The target was a PRC-barrel domain-containing protein from Eubacteriales.

Target sequence: MRRMRDIVRLPVIDLNSGERLGWVKDILYNEKDNTVSGIIVEKDSLLTHPLEDMSRDDIVSFGKDSLAVKNPEGKKISGASWSQKVGNKVFNGEGDIKGTIGDIYVDNTVQKVLGYEISDGLFADLMKGREAVFEENILCESQDVVVIEGGSLS

Starting binder sequence: SLTKKERLRAALRFIKRNYANAPILEEVFPFDGKRARVTIEGSNVKILTNVMNEEDLREFVRIFIEAMREEGWNVTPELLRGILEGLAEAIQ

Folding the sequences together gives this model.
Amino acid sequence: MRRMRDIVRLPVIDLNSGERLGWVKDILYNEKDNTVSGIIVEKDSLLTHPLEDMSRDDIVSFGKDSLAVKNPEGKKISGASWSQKVGNKVFNGEGDIKGTIGDIYVDNTVQKVLGYEISDGLFADLMKGREAVFEENILCESQDVVVIEGGSLS
Amino acid sequence: SLTKKERLRAALRFIKRNYANAPILEEVFPFDGKRARVTIEGSNVKILTNVMNEEDLREFVRIFIEAMREEGWNVTPELLRGILEGLAEAIQ
Repeated sequence: MRRMRDIVRLPVIDLNSGERLGWVKDILYNEKDNTVSGIIVEKDSLLTHPLEDMSRDDIVSFGKDSLAVKNPEGKKISGASWSQKVGNKVFNGEGDIKGTIGDIYVDNTVQKVLGYEISDGLFADLMKGREAVFEENILCESQDVVVIEGGSLS
Repeated sequence: SLTKKERLRAALRFIKRNYANAPILEEVFPFDGKRARVTIEGSNVKILTNVMNEEDLREFVRIFIEAMREEGWNVTPELLRGILEGLAEAIQ
């Protein structure tokens, strides 16, 4: 299990040339099945840092220190994104606020979203750490809210 | 743990309590290890999924309607028709 934050800002390496294409800026996934759709890459440029979509299908590996891609086609990728989801409010079924999404968990192959890391503010996070909520504990979610079962623990 | 109907009931209870005056419901519902996004605007209903087959969708919709009724949602004849039309479109 990996956190999306640990993938964001990794260098993106073209497998054919060995050159760095840029850096992971964001990760997109399909909310209708929790599959990773692809990434947004911030390209290397002195004057501009253009963003480019890269499909998950073009990503050969998600290494610890870099991503390897092959023949990226530049197709537009749709879906929810890590950057848009982080900070969304998390409620239990009773309407009590549980915190916010602090991060998103994916499997080791970065194919599936498994759940969310819940932040309860800087002080609470330091004193007791962060909790995890997995798919089986999510009641529903919208673009800006997640609703979970009560008493979700990790 | 909750049954799949209990989970939908809890979700619909939350939505009713917190979004009663919203003109549009648009939510992703986990169901039996799969997911569907349901959009309801008046009696117009869309059901979108990448992972539910026809059997899954029919079961999801049946239990969704039951859960709506059990949680006090006003399932008018127009809304019921909209849900069934949304199901039929999703199955195609």

All structures and binding effects described here were inferred by computation, not measured.

The first variant changed the binder's arginine 7 to histidine, valine 28 to tyrosine and arginine 35 to glutamine, and ranked far worse than its parent, the starting design. In the parent, Arg7 in the first helix formed a salt bridge with target Glu149, Arg35 in the second strand paired with target Glu135 and Glu141, and Val28 in the first strand bonded backbone to backbone with target Glu141. The variant could not be placed reliably, perhaps because both arginine charges were gone.

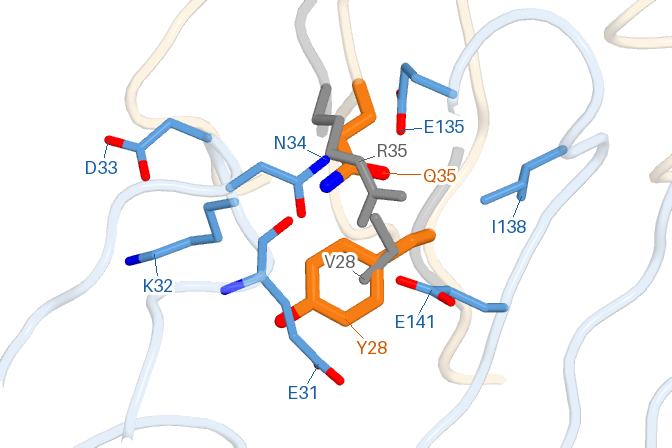
Arginine 35 to glutamine and valine 28 to tyrosine, overlaid on the parent's pose near target Glu31, Glu135 and Glu141, with old side chains gray, new ones orange and target residues blue. These views use one predicted model apiece and draw its polar contacts as dashes; the text counts only contacts that most of the models share.

Mutating arginine 7 to alanine, glutamate 27 to aspartate and arginine 37 to glycine gave a far poorer predicted binder, with no dependable pose. Alanine could not supply Arg7's hydrogen bonds to the backbone of target Glu136 and Ile138. The shorter aspartate may also have missed Glu27's bond to the backbone of target Ser142, and glycine may have loosened the second strand.

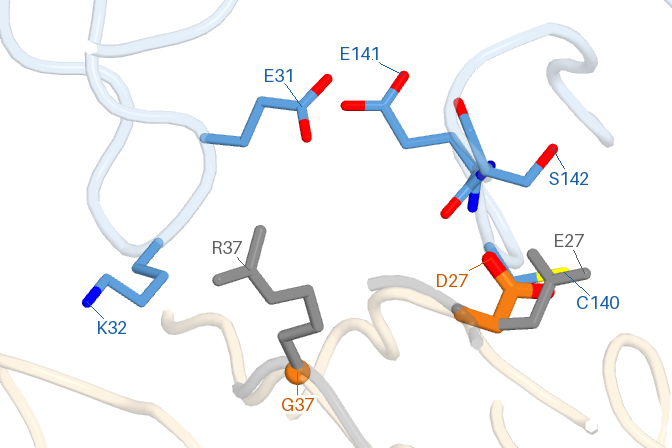
Glutamate 27 to aspartate and arginine 37 to glycine, overlaid on the parent's pose near target Ser142 and Lys32.

With arginine 17 to lysine, glutamate 26 to threonine and glutamate 27 to tyrosine, the modelled interface improved greatly, and this variant became the parent. On the first strand, Glu27 had reached only target Ser142, whereas Tyr27 lay across Cys140, Glu141 and Ser142. In the first helix, Lys17 replaced a salt bridge to target Glu94 with a hydrogen bond to its backbone, and Phe14 lost contact with target Gly93. Binder position 26 remained peripheral. The broader aromatic packing was a plausible source of the gain, though it was not tested alone.

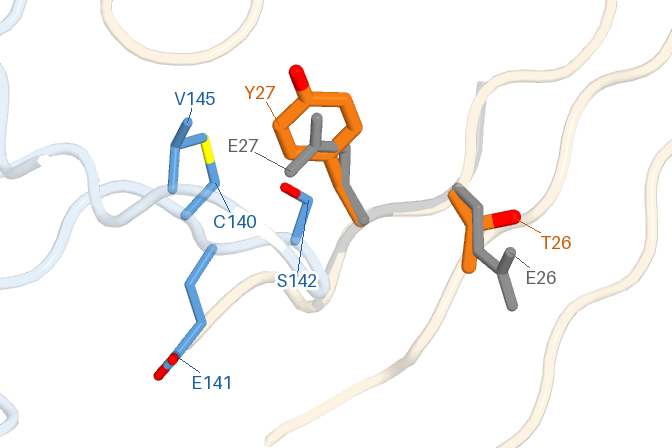
Glutamate 27 to tyrosine and glutamate 26 to threonine, with target Cys140, Glu141 and Ser142.

Predicted binding was sharply reduced by alanine 10 to serine together with arginine 37 to proline. The parent's Ala10 rested against target Leu139, and Arg37 against target Lys32. No trustworthy complex emerged, but proline, which lacks a backbone amide hydrogen, could have disrupted the second strand, while serine added polarity at a hydrophobic contact.

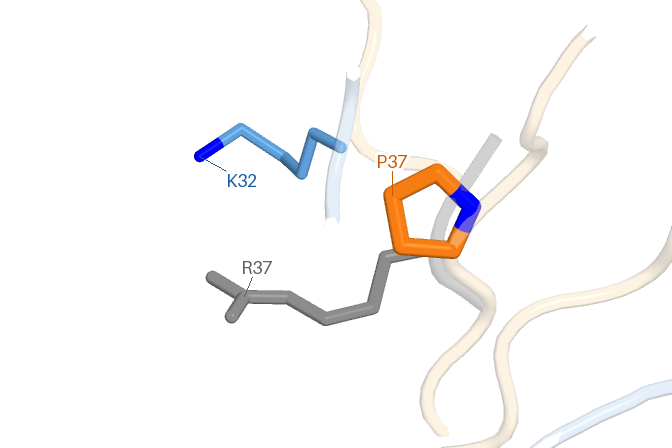
Arginine 37 to proline, superimposed on the parent's pose beside target Lys32.

A variant carrying arginine 13 to valine, tyrosine 19 to tryptophan and asparagine 50 to phenylalanine ranked far worse. Arg13 and Tyr19 had only grazed the target, whereas the loop residue Asn50 lay against target Lys32 and hydrogen-bonded to Asp33. Phenylalanine could not make that bond, although the variant's uncertain placement left this explanation tentative.

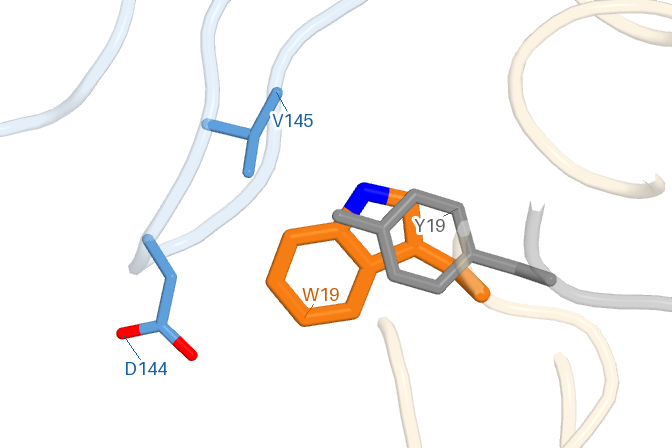
Tyrosine 19 to tryptophan, with target Asp144 and Val145.

Together, phenylalanine 14 to tyrosine, asparagine 18 to tyrosine and arginine 35 to tyrosine were predicted to impair binding severely, leaving no reliable pose. In the parent's first helix, Phe14 sat against target Phe91, Gly95 and Val147, and Asn18 hardly reached the target. The largest chemical loss appeared to be at binder position 35, where a neutral ring could not replace arginine's salt bridges.

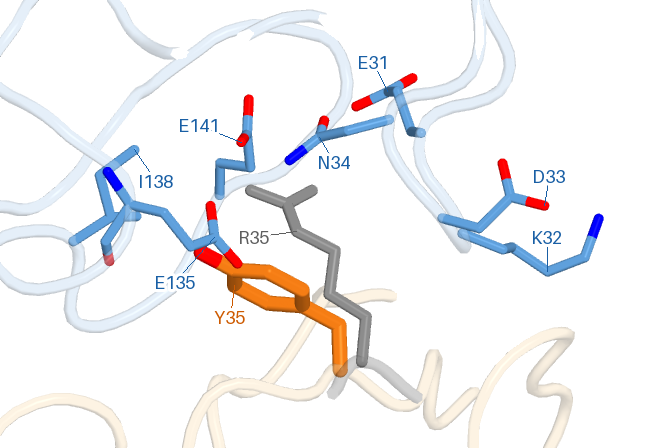
Arginine 35 to tyrosine, overlaid on the parent's pose near target Glu31, Glu135 and Glu141.

Alanine 11 to valine with phenylalanine 14 to glutamine made a much poorer predicted binder, whose position on the target was unresolved. Ala11 had fitted against target Leu139 and Cys140, where a branched side chain may have lacked room. Glutamine also took away the ring that had covered target Phe91 and Val147, so either mutation could have unseated the helix.

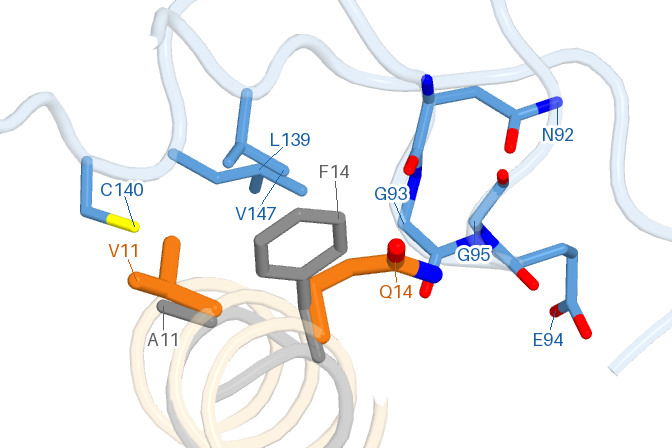
Phenylalanine 14 to glutamine and alanine 11 to valine, overlaid on the parent's pose near target Gly95, Leu139, Cys140 and Val147.

After proline 30 to lysine and arginine 35 to histidine, the modelled interface deteriorated. Pro30 had touched target Glu135 and Ile138; Lys30 took over the salt bridges to target Glu135 and Glu141 and added a backbone hydrogen bond with Leu139. His35 reached only target Lys32 and Asp33. Meanwhile, binder Ala10, Ile15 and Arg37 lost packing contacts, suggesting that supplying the charge from the first strand compromised the fit elsewhere.

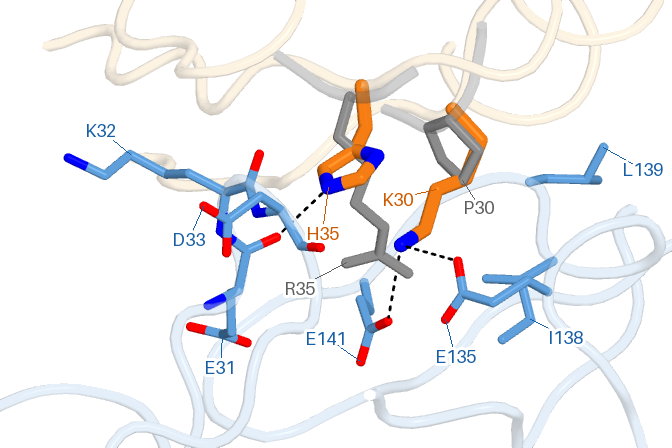
Arginine 35 to histidine and proline 30 to lysine, with target Lys32, Glu135, Leu139 and Glu141.

Tyrosine 27 to phenylalanine and valine 51 to glutamine produced a better predicted binder, and both were carried forward in the new parent. Phe27 kept the contacts with target Cys140, Glu141 and Ser142, so the hydroxyl seemed dispensable. Gln51 reached from its loop to lie against target Asp33, which valine had only brushed. A longer polar side chain may have suited that charged loop, but the two contributions could not be separated.

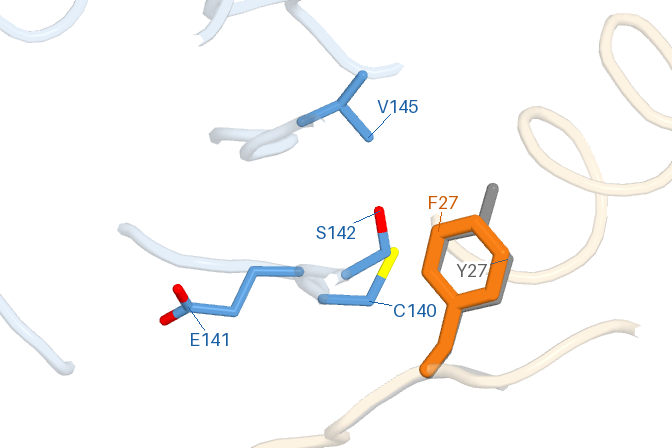
Tyrosine 27 to phenylalanine, with target Cys140, Glu141, Ser142 and Val145.

The pairing of alanine 11 to tryptophan and arginine 35 to glutamine ranked far worse and yielded no convincing pose. Tryptophan was probably too large for the space Ala11 occupied beside target Leu139 and Cys140, and glutamine lacked the charge that had matched target Glu135 and Glu141.

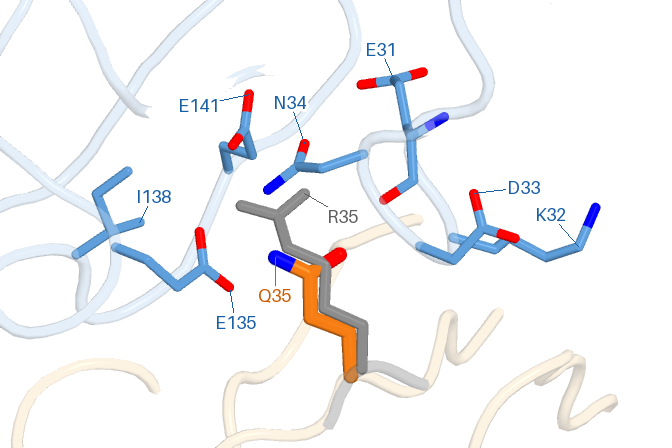
Arginine 35 to glutamine, superimposed on the parent's pose near target Asn34, Glu135 and Glu141.

Predicted binding was essentially unchanged by alanine 20 to glycine, arginine 37 to methionine and leucine 48 to glutamate, so the parent was retained. Met37 kept the contact with target Lys32 without arginine's like charge, and Glu48 on the third strand exchanged leucine's packing for a salt bridge to the same lysine. Binder Phe27 also gained contact with target Val145, while position 20 made no lasting contact. These apparently favorable changes did not explain the flat result.

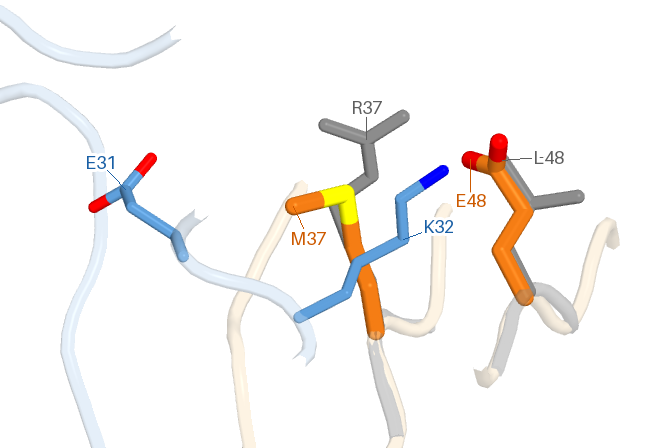
Arginine 37 to methionine and leucine 48 to glutamate, with target Glu31 and Lys32.

The variant with leucine 25 to alanine, valine 28 to isoleucine and asparagine 50 to threonine ranked about level with the parent and was not kept. Ile28 preserved the backbone bond to target Glu141 and added contact with Glu31, while Thr50 maintained the hydrogen bond to target Asp33. Binder Arg37 and Leu48 lost their packing against target Lys32, possibly offsetting any gain. Position 25 had no stable contact before or after.

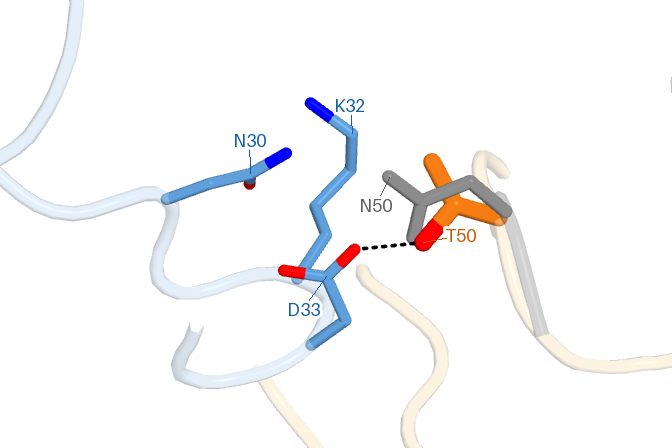
Asparagine 50 to threonine, with target Asn30, Lys32 and Asp33.

Changing arginine 7 to tyrosine, phenylalanine 27 to tyrosine and leucine 48 to aspartate greatly reduced predicted binding, and no pose could be trusted. Tyr27 had served in an earlier parent, making it an unlikely main cause. Loss of Arg7's salt bridge and hydrogen bonds was more plausible, though the short Asp48 may also have given up leucine's contact with target Lys32.

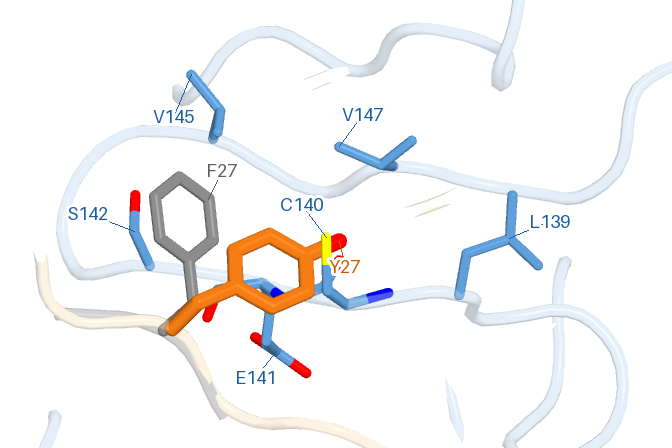
Phenylalanine 27 to tyrosine, overlaid on the parent's pose near target Cys140, Glu141 and Ser142.

Asparagine 18 to phenylalanine, glutamate 41 to aspartate and phenylalanine 64 to leucine left predicted binding about the same, and the parent stood. Phe18 settled against target Gly95, which asparagine had scarcely touched, but this extra contact seemed to add little. Binder positions 41, in the second strand, and 64, in the second helix, had no persistent contact with the target.

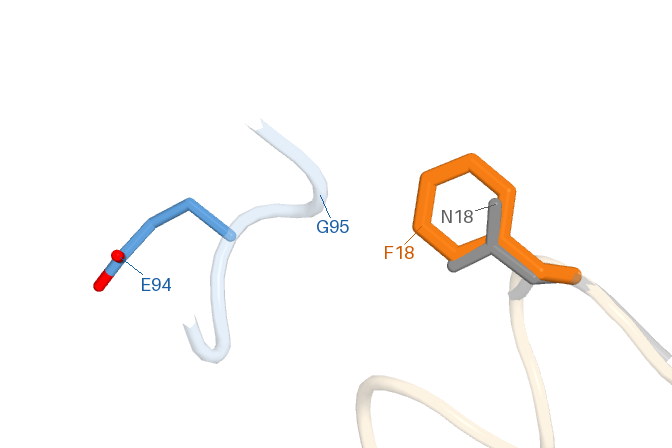
Asparagine 18 to phenylalanine, with target Glu94 and Gly95.

With arginine 7 to valine, leucine 48 to glutamine and glutamine 51 to tyrosine, the modelled interface deteriorated badly. Val7 still touched target Leu139 but lost the salt bridge to Glu149 and the bonds to the Glu136 and Ile138 backbone. Gln48 largely let go of target Lys32, while Tyr51 gained a hydrogen bond to target Asp33. The pattern suggested that hydrophobic contact alone was insufficient at binder position 7.

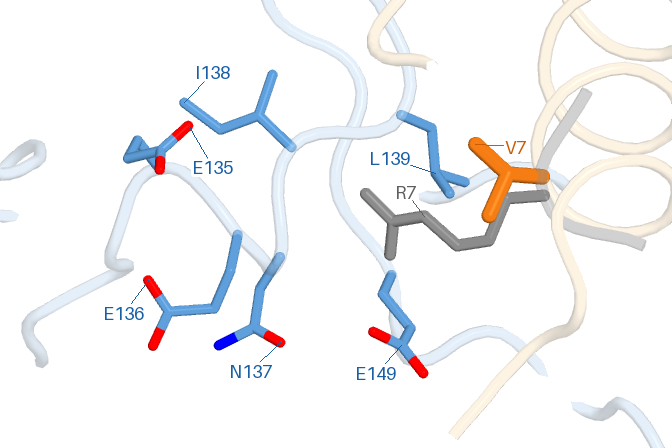
Arginine 7 to valine, with target Glu136, Ile138, Leu139 and Glu149.

Phenylalanine 27 to leucine, valine 28 to leucine and arginine 35 to lysine were jointly predicted to impair binding greatly. Leu27 touched only target Ser142, giving up Cys140 and Glu141. Lys35 kept the salt bridge to target Glu135 and hydrogen-bonded to Asn34, but no longer paired with Glu141, and binder Leu48 lost target Lys32. New contacts from Leu28 to target Glu31 and Lys32, and a salt bridge from binder Arg37 to target Glu31, apparently could not replace the reach of an aromatic ring and arginine's broad guanidinium group.

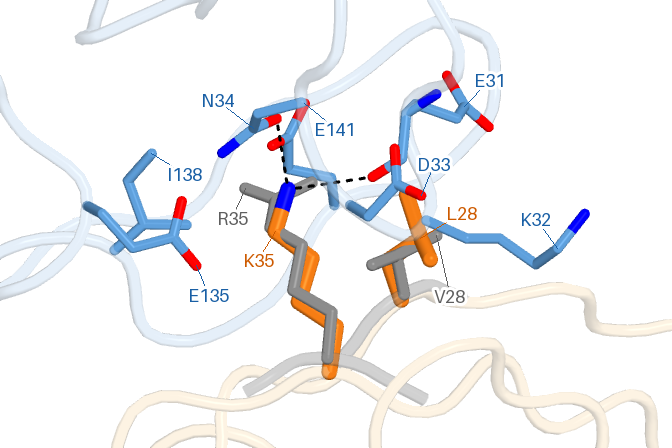
Arginine 35 to lysine and valine 28 to leucine, with target Glu31, Lys32, Glu135 and Glu141.

Combining alanine 22 to leucine, isoleucine 24 to lysine and valine 28 to isoleucine made no appreciable difference to predicted binding, and none was adopted. Binder loop positions 22 and 24 never engaged the target steadily. Ile28 again added contact with target Glu31 while keeping the bond to Glu141, consistent with this position contributing mainly through its backbone.

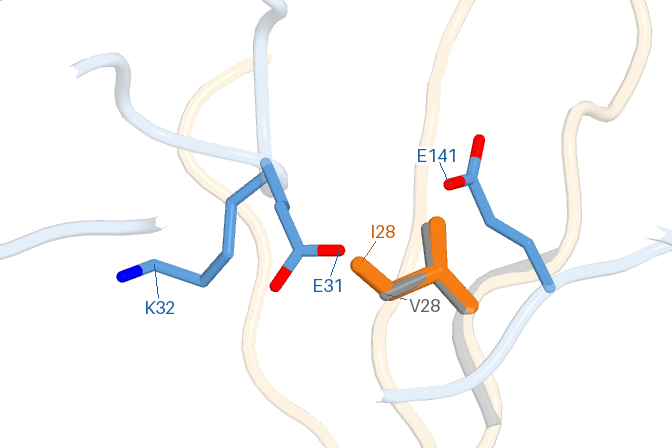
Valine 28 to isoleucine, with target Glu31, Lys32 and Glu141.

Arginine 7 to lysine with phenylalanine 14 to tyrosine ranked about the same as the parent, which was kept. Lys7 retained the contact with target Leu139 and the bond to the Glu136 backbone, but lost those to Ile138 and Glu149. Tyr14 preserved the ring's contacts and added target Gly93. Either both mutations were tolerated or their effects cancelled, and tyrosine 14 looked unlikely to have driven the earlier loss with three tyrosines.

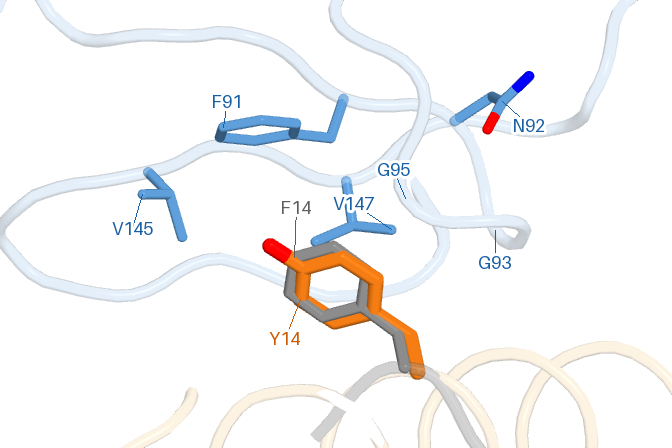
Phenylalanine 14 to tyrosine, with target Phe91, Gly93, Gly95 and Val147.

The best design overall differed from the start by Lys17, Thr26, Phe27 and Gln51. It was a far better predicted binder than the starting design, and its interface was modelled with confidence.

Final binder sequence: SLTKKERLRAALRFIKKNYANAPILTFVFPFDGKRARVTIEGSNVKILTNQMNEEDLREFVRIFIEAMREEGWNVTPELLRGILEGLAEAIQ

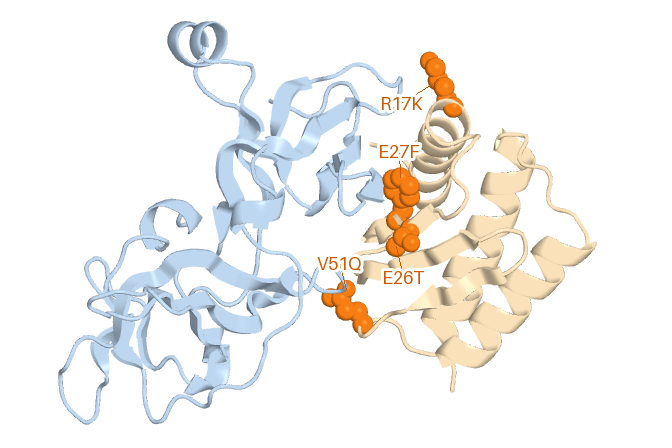
The whole final complex, with the target pale blue, the binder pale orange and side chains that differ from the start as orange spheres.

The predictions favored a binder that covered the target from Leu139 to Ser142. On the binder's first strand, this meant an aromatic ring at position 27, a backbone hydrogen bond from valine or isoleucine at 28, and Phe29 against target Cys140. On the first helix, it meant small alanines at 10 and 11, hydrophobic Ile15, and an aromatic ring at 14 over target Phe91 and Val147.

They also favored long, positive side chains around this patch. Binder position 7 suited arginine, with lysine tolerated alongside Tyr14. Position 35 suited arginine, spanning target Glu135 and Glu141, and every variant that replaced it ranked worse, even with lysine. Polar residues at binder positions 50 and 51 suited target Asp33, whereas charge matching at target Lys32 and extra packing at Gly95 brought no evident gain.

The changes to avoid, on these predictions, were removing the charge at binder positions 7 or 35, enlarging Ala11, losing the rings at 14 or 27, placing glycine or proline at strand position 37, and putting a large nonpolar ring at 50. Each was seen only alongside other mutations, so its individual cost remained an inference.